Predicted effects of binder mutations at a helix-and-loop site on an Hsp90 ATPase activator-like domain

An arginine on a helix is the most distinctive residue of this site: a long, positively charged side chain that a binder can meet with an acid, an aromatic ring, or both. It belongs to an activator of Hsp90 ATPase homologue 1/2-like C-terminal domain-containing protein from Actinomycetota. Every structure and every binding effect described here was computed, and none was measured at the bench.

Target sequence: MDVTQPIRAKVTVPTDPERAFELFTNKMGTWWPVESYSRAVSEFEHEDVEVAELVFQARMGGSILERMTDGRVLPWAEVIAWQPPQRVVLSWRPHSLPEPPTELEVTFAARAGATSVELEHRGWERLSDEFRANLHEIYARGWPFTLRCFAEAGRDVASS

The binder was a nanobody, a single antibody domain that makes contact mostly through three loops, CDR1 to CDR3. Residues are numbered sequentially along each chain.

Starting binder sequence: EVQLQESGGGLVQAGGSLRLSCAASGRTSRIGVMGWFRQAPGKEREFVAEIYRRNGSTYYADSVKGRFTISRDNAKNTVYLQMNSLKPEDTAVYYCAAYNFGAVLNIYWGQGTQVTVSS

Backbone model:
């Protein structure tokens, strides 16, 4: 597997693009699987802390922030392109490693009564050999799972 | 800390089956993913299968899809790998792993169990 190639994942949700975009951004904390994907469970697993809140500041230049139960606030990403409800691009660095950020692009396209949500995670060639393969493999498996959590939440929103 | 105890490895003829087990102990409530990796002589360790605590979602390497099944028993805090239709190229040391994702990847590894598939 070429660990410099973009990772792509896709899901369809039975909502309009505006609701899907809102769910992915402002309401990320309602569906993101923090028990598997958070700084609390990775960088701070030996401490008695958990994710208290996940905040997506839904604007150009906004941040994705993890607030922990002990009050620490840790960044994951920054918004570097903001085109609601069709597109967001994030400078993605949910860690303290001395590595440059990668890029996460998410697009939302209307389909008959639904929205196709496509994710592309790129910029792997920027990472050092020490971390590139490991992180690429983790996200290659992690994004399909994470988008499934999003799709489950999208079905719940459509039913309300 | 998390400790992992593997069992079930051994010698088997091609086409046969084995079931690996991995019992987890310690601070397991914080572990979101458990899985299996393998390492054949002279090769890098490679991913085999994983299962997520949240909803039991599973993911498999292409080389084992349809032949291997990962499952869990939450009461015993144990993960299983059912390996069917074994091939000589499945010969490797199989490692249980427990992990979460993030900036710093902290993987707990078992000691490994040898699986040898003879033709």
């Amino acid at each position: 597997m070429d660990v410099t190639q973009p990772i792509r994942a896709k899901v369809t949700v039975p909502t309009d693009p505006e609701r899907a975009f809102e769910l992915f951004t402002n309401k990320m904390g309602t569906w993101w699987p923090v028990e598997s994907y958070s700084r609390a469970v990775s960088e701070f697993e030996h401490e008695d802390v958990e994710v208290a809140e996940l905040v997506f500041q839904a604007r150009m230049g906004g941040s994705i922030l993890e607030r922990m139960t002990d009050g620490r606030v840790l960044p994951w990403a920054e918004v570097i392109a903001w085109q609601p409800p069709q597109r967001v691009v994030l400078s993605w660095r949910p860690h303290s490693l001395p590595e440059p950020p990668t890029e996460l692009e998410v697009t939302f396209a209307a389909r008959a009564g639904a929205t196709s949500v496509e994710l592309e995670h790129r910029g792997w060639e920027r990472l050092s050999d020490e971390f590139r393969a490991n992180l690429h493999e983790i996200y290659a498996r992690g994004w399909p799972f994470t988008l499934r959590c999003f799709a489950e939440a999208g079905r719940d929103v459509a039913s309300s | 800390e998390v400790q992992l105890q593997e069992s079930g490895g051994g010698l088997v003829q091609a086409g046969g089956s084995l079931r690996l087990s991995c019992a987890a102990s310690g601070r397991t409530s914080r572990i979101g993913v458990m899985g299996w990796f393998r390492q054949a002589p002279g090769k890098e360790r490679e991913f085999v299968a994983e299962i997520y605590r949240r909803n039991g979602s599973t993911y498999y390497a292409d080389s084992v899809k349809g032949r291997f099944t990962i499952s869990r028993d939450n009461a015993k805090n144990t993960v299983y790998l059912q390996m069917n239709s074994l091939k000589p190229e499945d010969t490797a040391v199989y490692y249980c792993a427990a992990y979460n994702f993030g900036a710093v990847l902290n993987i707990y590894w078992g000691q490994g169990t040898q699986v040898t598939v003879s033709s």

The arginine is target R141. In the starting model, binder E50 formed a salt bridge with it, while binder F47 and Y59 packed against it. Elsewhere, CDR1 residues R27 and R30 hydrogen-bonded to the target backbone along an acid-rich stretch (E45, E47, D48), and CDR3 lay across target Y37, V41 and I138.

The first candidate carried N55H and T58L in CDR2 and G102F in CDR3. It was predicted to bind more tightly than the starting design and became the current lead. N55 had only grazed target F145 and E152; H55 packed on F145 and hydrogen-bonded to E152. L58 found no steady partner. G102 had made slight contact, whereas F102 packed among target Y37, S38, R39, W76, W92 and P94. Burying a large nonpolar ring there may have helped, though the three mutations were not separated.

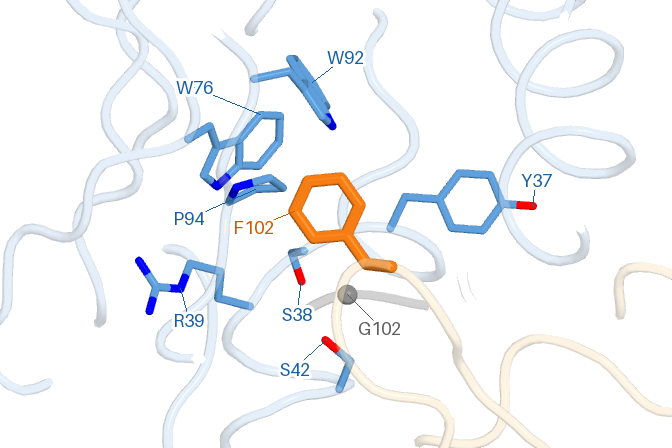
Close-up of G102F, with the old side chain in gray, the new one in orange and target residues Y37, S38, R39, S42, W76, W92 and P94 in blue. Throughout, dashed lines are the polar contacts of just the one model drawn; the text counts only contacts that most of the models share.

V33I in CDR1 and A103G in CDR3 came next. Predicted affinity rose, and both mutations were carried forward. I33 gained a light touch on target Y37. A103 had packed on target P94 and H95, while G103 only brushed them, along with F131, L135 and Y139. Nearby, binder F101 gained packing on Y139 and V104 on L97, but L105 lost N134. Glycine's small size may have let the loop settle more closely.

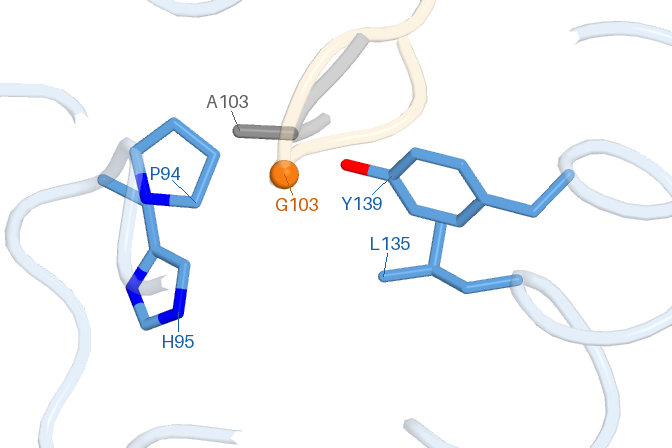
Close-up of A103G with target residues P94, H95, L135 and Y139.

The next candidate combined F101G and L105S, both in CDR3. The pair was predicted to be helpful and joined the current lead. On paper this looks like a loss: F101 had packed on target Y37, I138 and Y139, and L105 on I138, while their replacements made only slight contact. The contacts do not explain the gain; relief of crowding in the loop is one possibility.

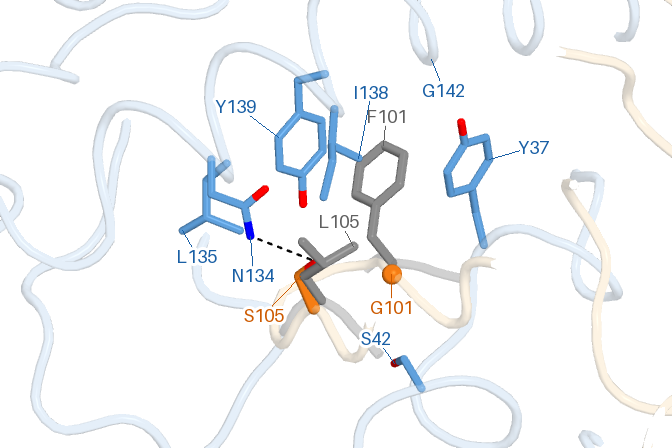
Close-up of F101G and L105S with target residues Y37, S42, N134, L135, I138, Y139 and G142.

N100Y and G103T, again in CDR3, were then tried together. The combination was predicted to impair binding severely, so the current lead stood. Y100 kept the packing on target V41 and added E45, and G101 gained a backbone-to-backbone hydrogen bond with S36. Against that, F102 lost its packing on W92 and V104 lost E43. Added bulk in a tight loop may have displaced its neighbors.

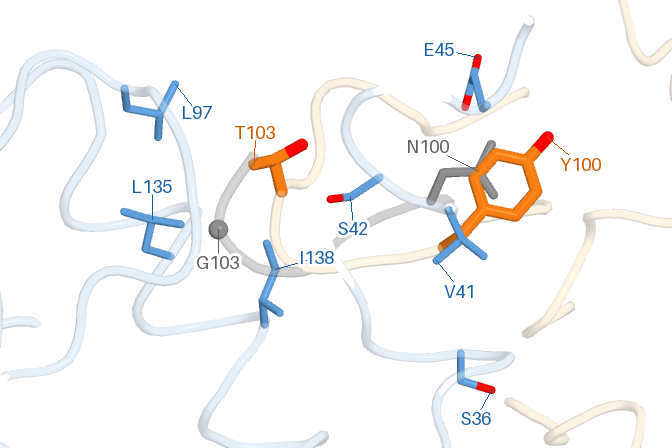
Close-up of N100Y and G103T with target residues S36, V41, S42, E45, L97, L135 and I138.

One candidate carried R30M in CDR1 with Y99Q and V104T in CDR3. It was predicted to bind much more weakly and was set aside. The R30 side chain had hydrogen-bonded to the backbone of target A40, E47 and V49; M30 only packed on V41. Q99 made little contact, much as Y99 had, and T104 exchanged E43 for H95 while keeping L97. Methionine cannot replace arginine's hydrogen bonds, a likely part of the loss.

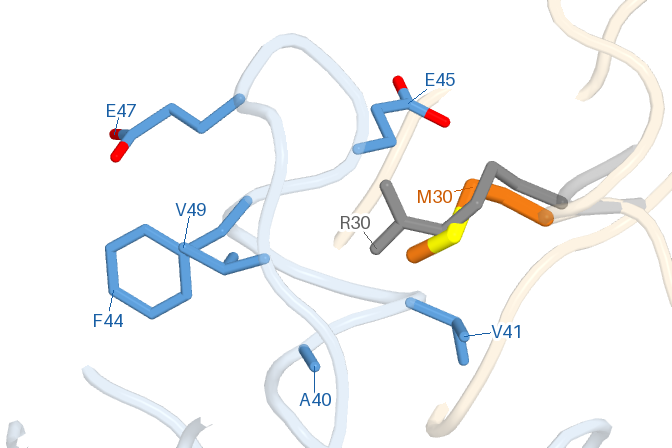
Close-up of R30M with target residues A40, V41, F44, E45, E47 and V49.

S57P in CDR2 and Y108E in CDR3 were paired next. Predicted affinity fell steeply, leaving the current lead unchanged. S57 had packed on target F145 and hydrogen-bonded to R148; P57 packed on both but lost the bond. Y108 had packed on and hydrogen-bonded to target E45, whereas E108 set a second negative charge close to it. That repulsion probably contributed, even though R27 gained a salt bridge with D48.

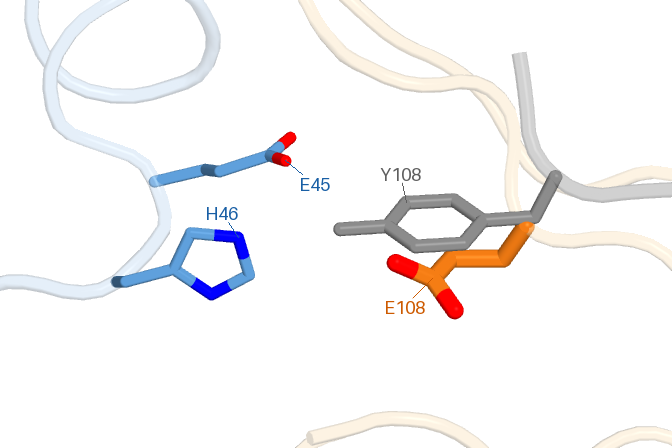
Close-up of Y108E with target residues E45 and H46.

Y52I and S57R in CDR2 were joined by F102R in CDR3. Together they were predicted to be very harmful, and none was kept. In the current lead, Y52 packed on target S36, Y37 and F145 and hydrogen-bonded to Y37, while F102 filled the space around W32, W76, W92 and P94. The new side chains could not be placed reliably, so no replacement contacts can be read. Putting a charge in F102's nonpolar surroundings is a plausible problem.

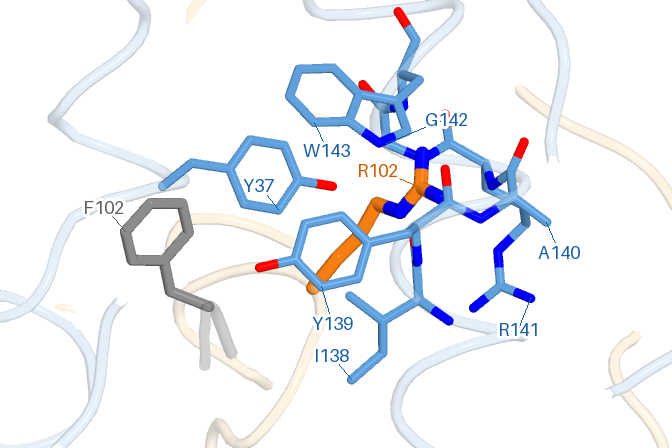
Close-up of F102R, with the variant laid onto the earlier design's pose and target residues Y37, I138, Y139, A140, R141, G142 and W143 shown.

N100M and F102S followed, both in CDR3. This candidate, too, was predicted to bind far more weakly, and the current lead remained. N100 had packed on target V41, and F102 on its cluster of aromatic residues and P94. Neither new side chain had a dependable position in the model. Serine is small and polar, so it could hardly fill the space left by phenylalanine.

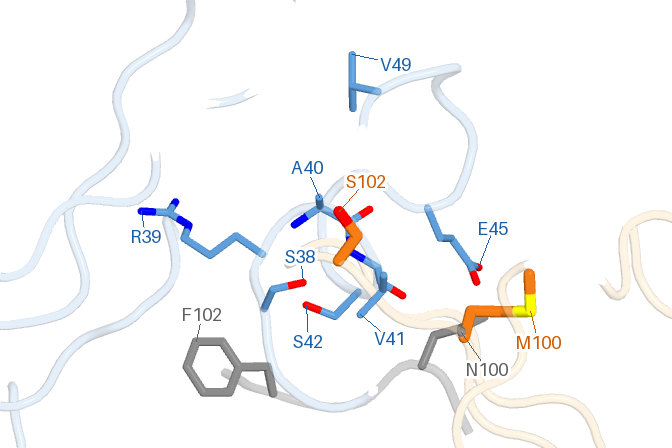
Close-up of F102S and N100M, with the variant laid onto the earlier design's pose and target residues S38, R39, A40, V41, S42, E45 and V49 shown.

R27D in CDR1 was tested alongside G101D in CDR3. The two were predicted to impair binding badly and were not adopted. R27 had only touched target H46 in this comparison, and D27 reached nothing steadily. D101 packed on I138, and R54 gained a salt bridge with E35, but H55 lost its packing on F145. Two added negative charges suit an acid-rich site poorly, which may account for some of the drop.

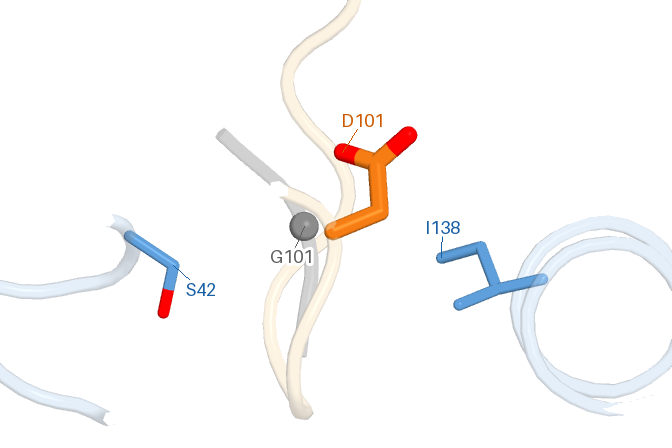
Close-up of G101D with target residues S42 and I138.

F102A and V104G trimmed two CDR3 side chains at once. Predicted affinity dropped sharply, and the current lead held. A102 packed on target I138 and Y139 instead of the tryptophans and P94, while G104 kept only a faint touch on L97, losing the packing on E43. The lost nonpolar bulk is the likeliest reason, though its share at each position is unknown.

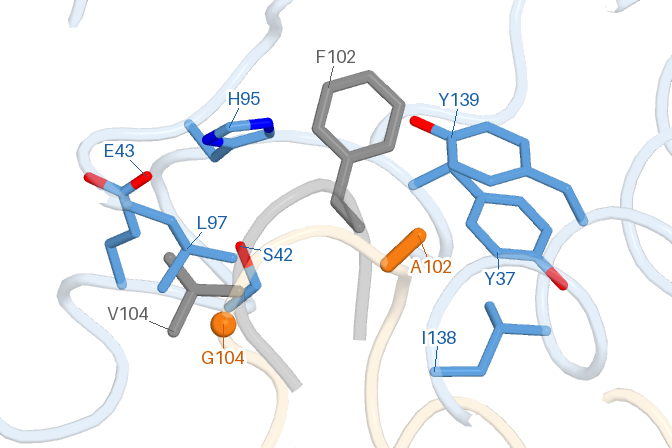
Close-up of F102A and V104G with target residues Y37, S42, E43, H95, L97, I138 and Y139.

Y52K in CDR2 and I107L in CDR3 made up another candidate. It was predicted to bind much more weakly, so neither mutation was carried on. K52 retained the hydrogen bond to target Y37 and packing on Y37 and F145, but not S36. Binder Y59 shifted from F145 to R141, and L107 barely met N134. Lysine lacks tyrosine's aromatic ring, yet the contacts only partly explain so large a fall.

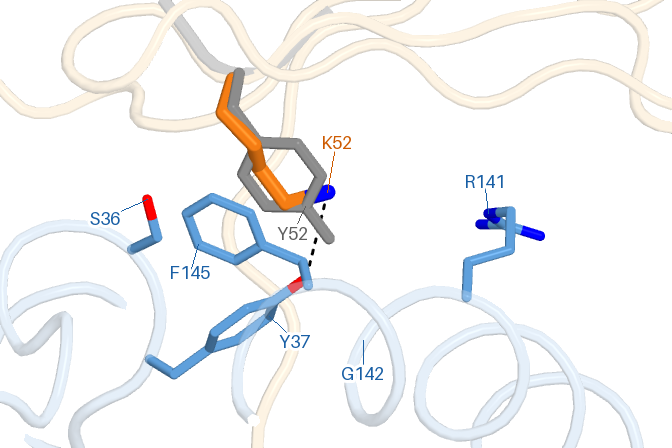
Close-up of Y52K with target residues S36, Y37, R141, G142 and F145.

R30S and H55D came together in the next candidate. They were predicted to be harmful, by a smaller margin than most of the setbacks so far, and the current lead was retained. S30 lost R30's hydrogen bonds to the backbone of target A40, E47 and V49. D55 gave up packing on F145 and the bond to E152, placing like charges near each other instead. That repulsion may have outweighed new R54 contacts, including a salt bridge with E35.

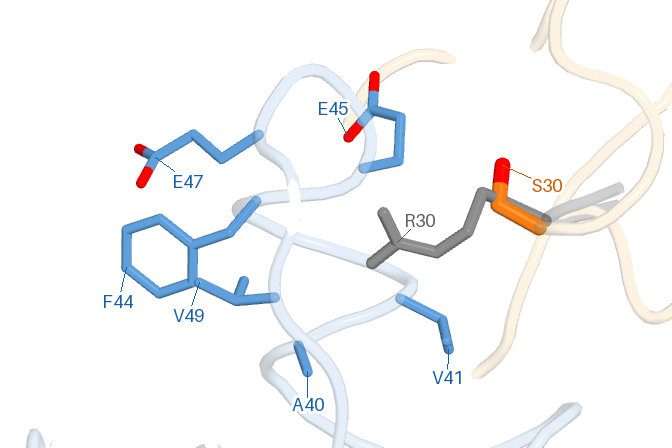
Close-up of R30S with target residues A40, V41, F44, E45, E47 and V49.

A triple candidate held H55S, V104A and Y108N. Binding was predicted to weaken greatly, and the current lead was unchanged. S55 still packed on target F145 but lost the hydrogen bond to E152; A104 kept L97 but not E43; N108 lost both its packing on E45 and its hydrogen bond there. All three side chains were smaller, and the combined loss of contact may explain the result.

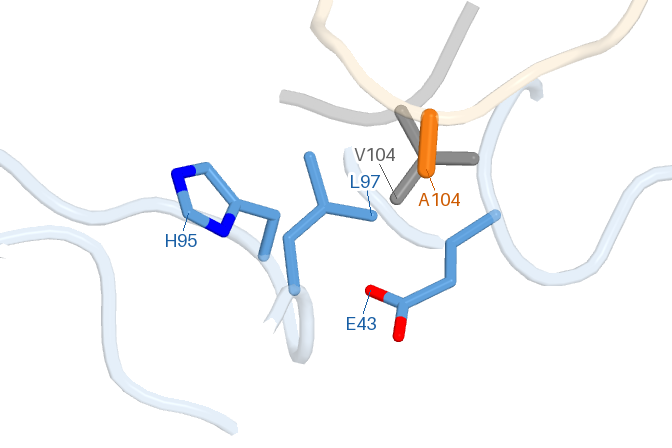
Close-up of V104A with target residues E43, H95 and L97.

F102L was then made alone. It was predicted to improve binding and became part of the current lead. L102 still packed on target Y37, S38, W76, W92 and P94, though it released W32 and R39. Y99 gained packing on I138, and G101 formed a backbone-to-backbone hydrogen bond with S36. Because nothing else was changed, the gain belongs to this mutation; leucine may fill the nonpolar space with less crowding.

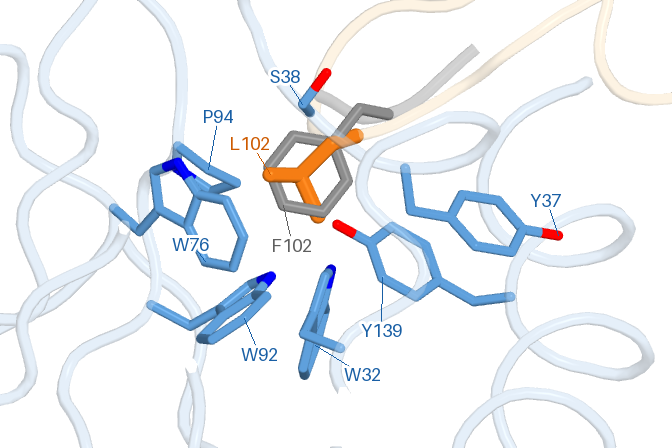
Close-up of F102L with target residues W32, Y37, S38, W76, W92, P94 and Y139.

R27L and R30I in CDR1 were combined with S105D in CDR3. The candidate was predicted to bind far more weakly and was dropped. In the new lead, R27 hydrogen-bonded to the backbone of target E45 and E47 and formed a salt bridge with D48, while R30 bonded to the backbone of A40, E47 and V49. L27 made no steady contact, I30 only slight ones, and D105 none. Losing two positive charges beside acidic residues probably hurt.

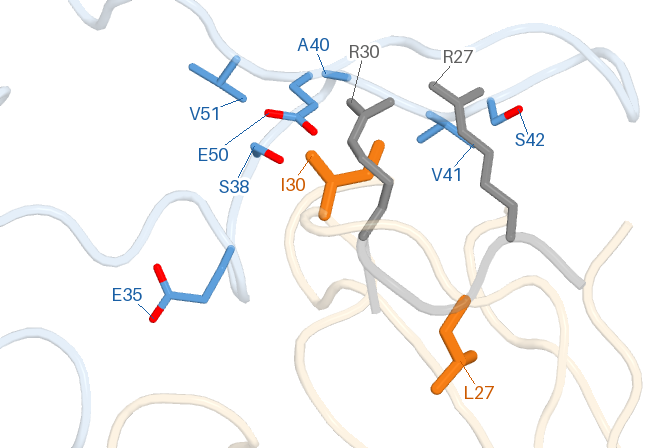
Close-up of R30I and R27L, with the old binder laid onto the new pose and target residues E35, S38, A40, V41, S42, E50 and V51 shown.

L102Y and N106Q, both in CDR3, were tried as a pair. Predicted affinity fell by a wide margin, and the current lead stayed in place. Y102 kept target Y37, S38 and P94 and added Y139, but lost W76 and W92. Q106 no longer hydrogen-bonded to E45, and Y108 lost its packing there. Tyrosine's added polar group may fit poorly in this nonpolar space.

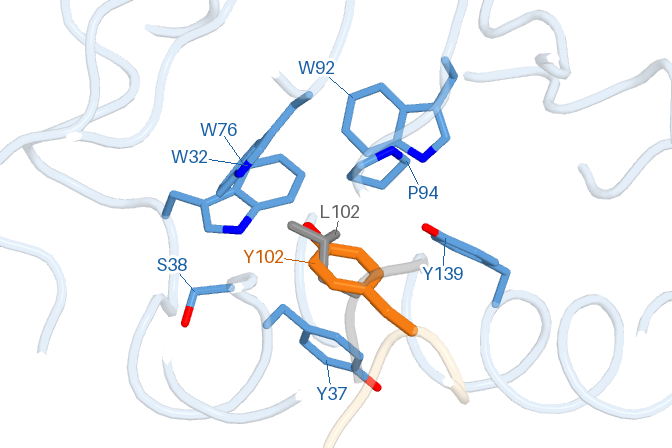
Close-up of L102Y with target residues W32, Y37, S38, W76, W92, P94 and Y139.

G101Y was tested by itself. It was predicted to be strongly harmful, and G101 was kept. Y101 preserved the backbone-to-backbone hydrogen bond with target S36 and even added packing on Y37 and I138, so its own contacts do not explain the loss. Its neighbor Y99, however, lost both its packing on I138 and its hydrogen bond to R141, perhaps because the large side chain crowded the loop.

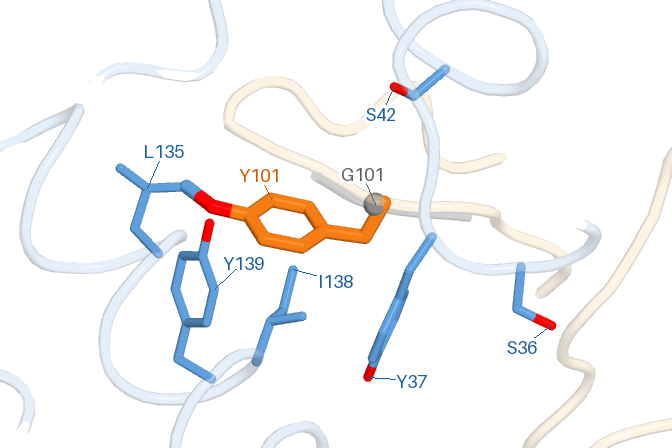
Close-up of G101Y with target residues S36, Y37, S42, L135, I138 and Y139.

The best design overall was therefore the lead established by F102L. It also carried V33I, H55, L58, G101, G103 and S105, and was predicted to bind far more tightly than the starting nanobody.

Best binder sequence: EVQLQESGGGLVQAGGSLRLSCAASGRTSRIGIMGWFRQAPGKEREFVAEIYRRHGSLYYADSVKGRFTISRDNAKNTVYLQMNSLKPEDTAVYYCAAYNGLGVSNIYWGQGTQVTVSS

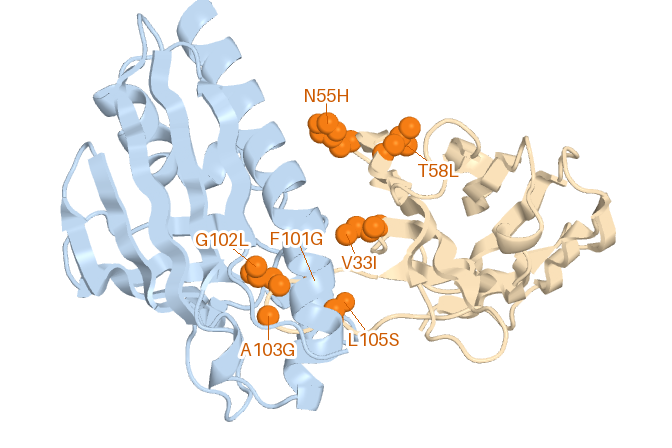
The whole final complex, with the target in pale blue, the binder in pale orange and the side chains that differ from the start as orange spheres.

The clearest lessons concern two neighboring CDR3 positions. At 102, the predictions favor a medium-sized nonpolar side chain against target W76, W92 and P94: leucine beat phenylalanine in a direct test, while alanine, serine, arginine and tyrosine all appeared in much weaker candidates, each with other mutations. At 101 they favor glycine. Tyrosine alone was strongly unfavorable there, and aspartate failed in company. Glycine at 103 also looks suitable, but was never tested alone.

Along the target's acidic edge, the predictions favor keeping arginine at 27 and 30, where it can bond to the backbone and, at 27, pair with D48. Y108 and N106 suit E45 as polar partners, and an acid at 108 is best avoided. In CDR2, H55 bridges F145 and E152, Y52 serves Y37 and F145, and S57 reaches R148; an acid at 55 would face E152. V104 appears to need its nonpolar bulk against L97. Replacements at all these positions were tested only in combinations, so their individual costs remain uncertain. E50 was never varied, but its salt bridge with R141 persisted in the best model, which makes it a sensible residue to keep.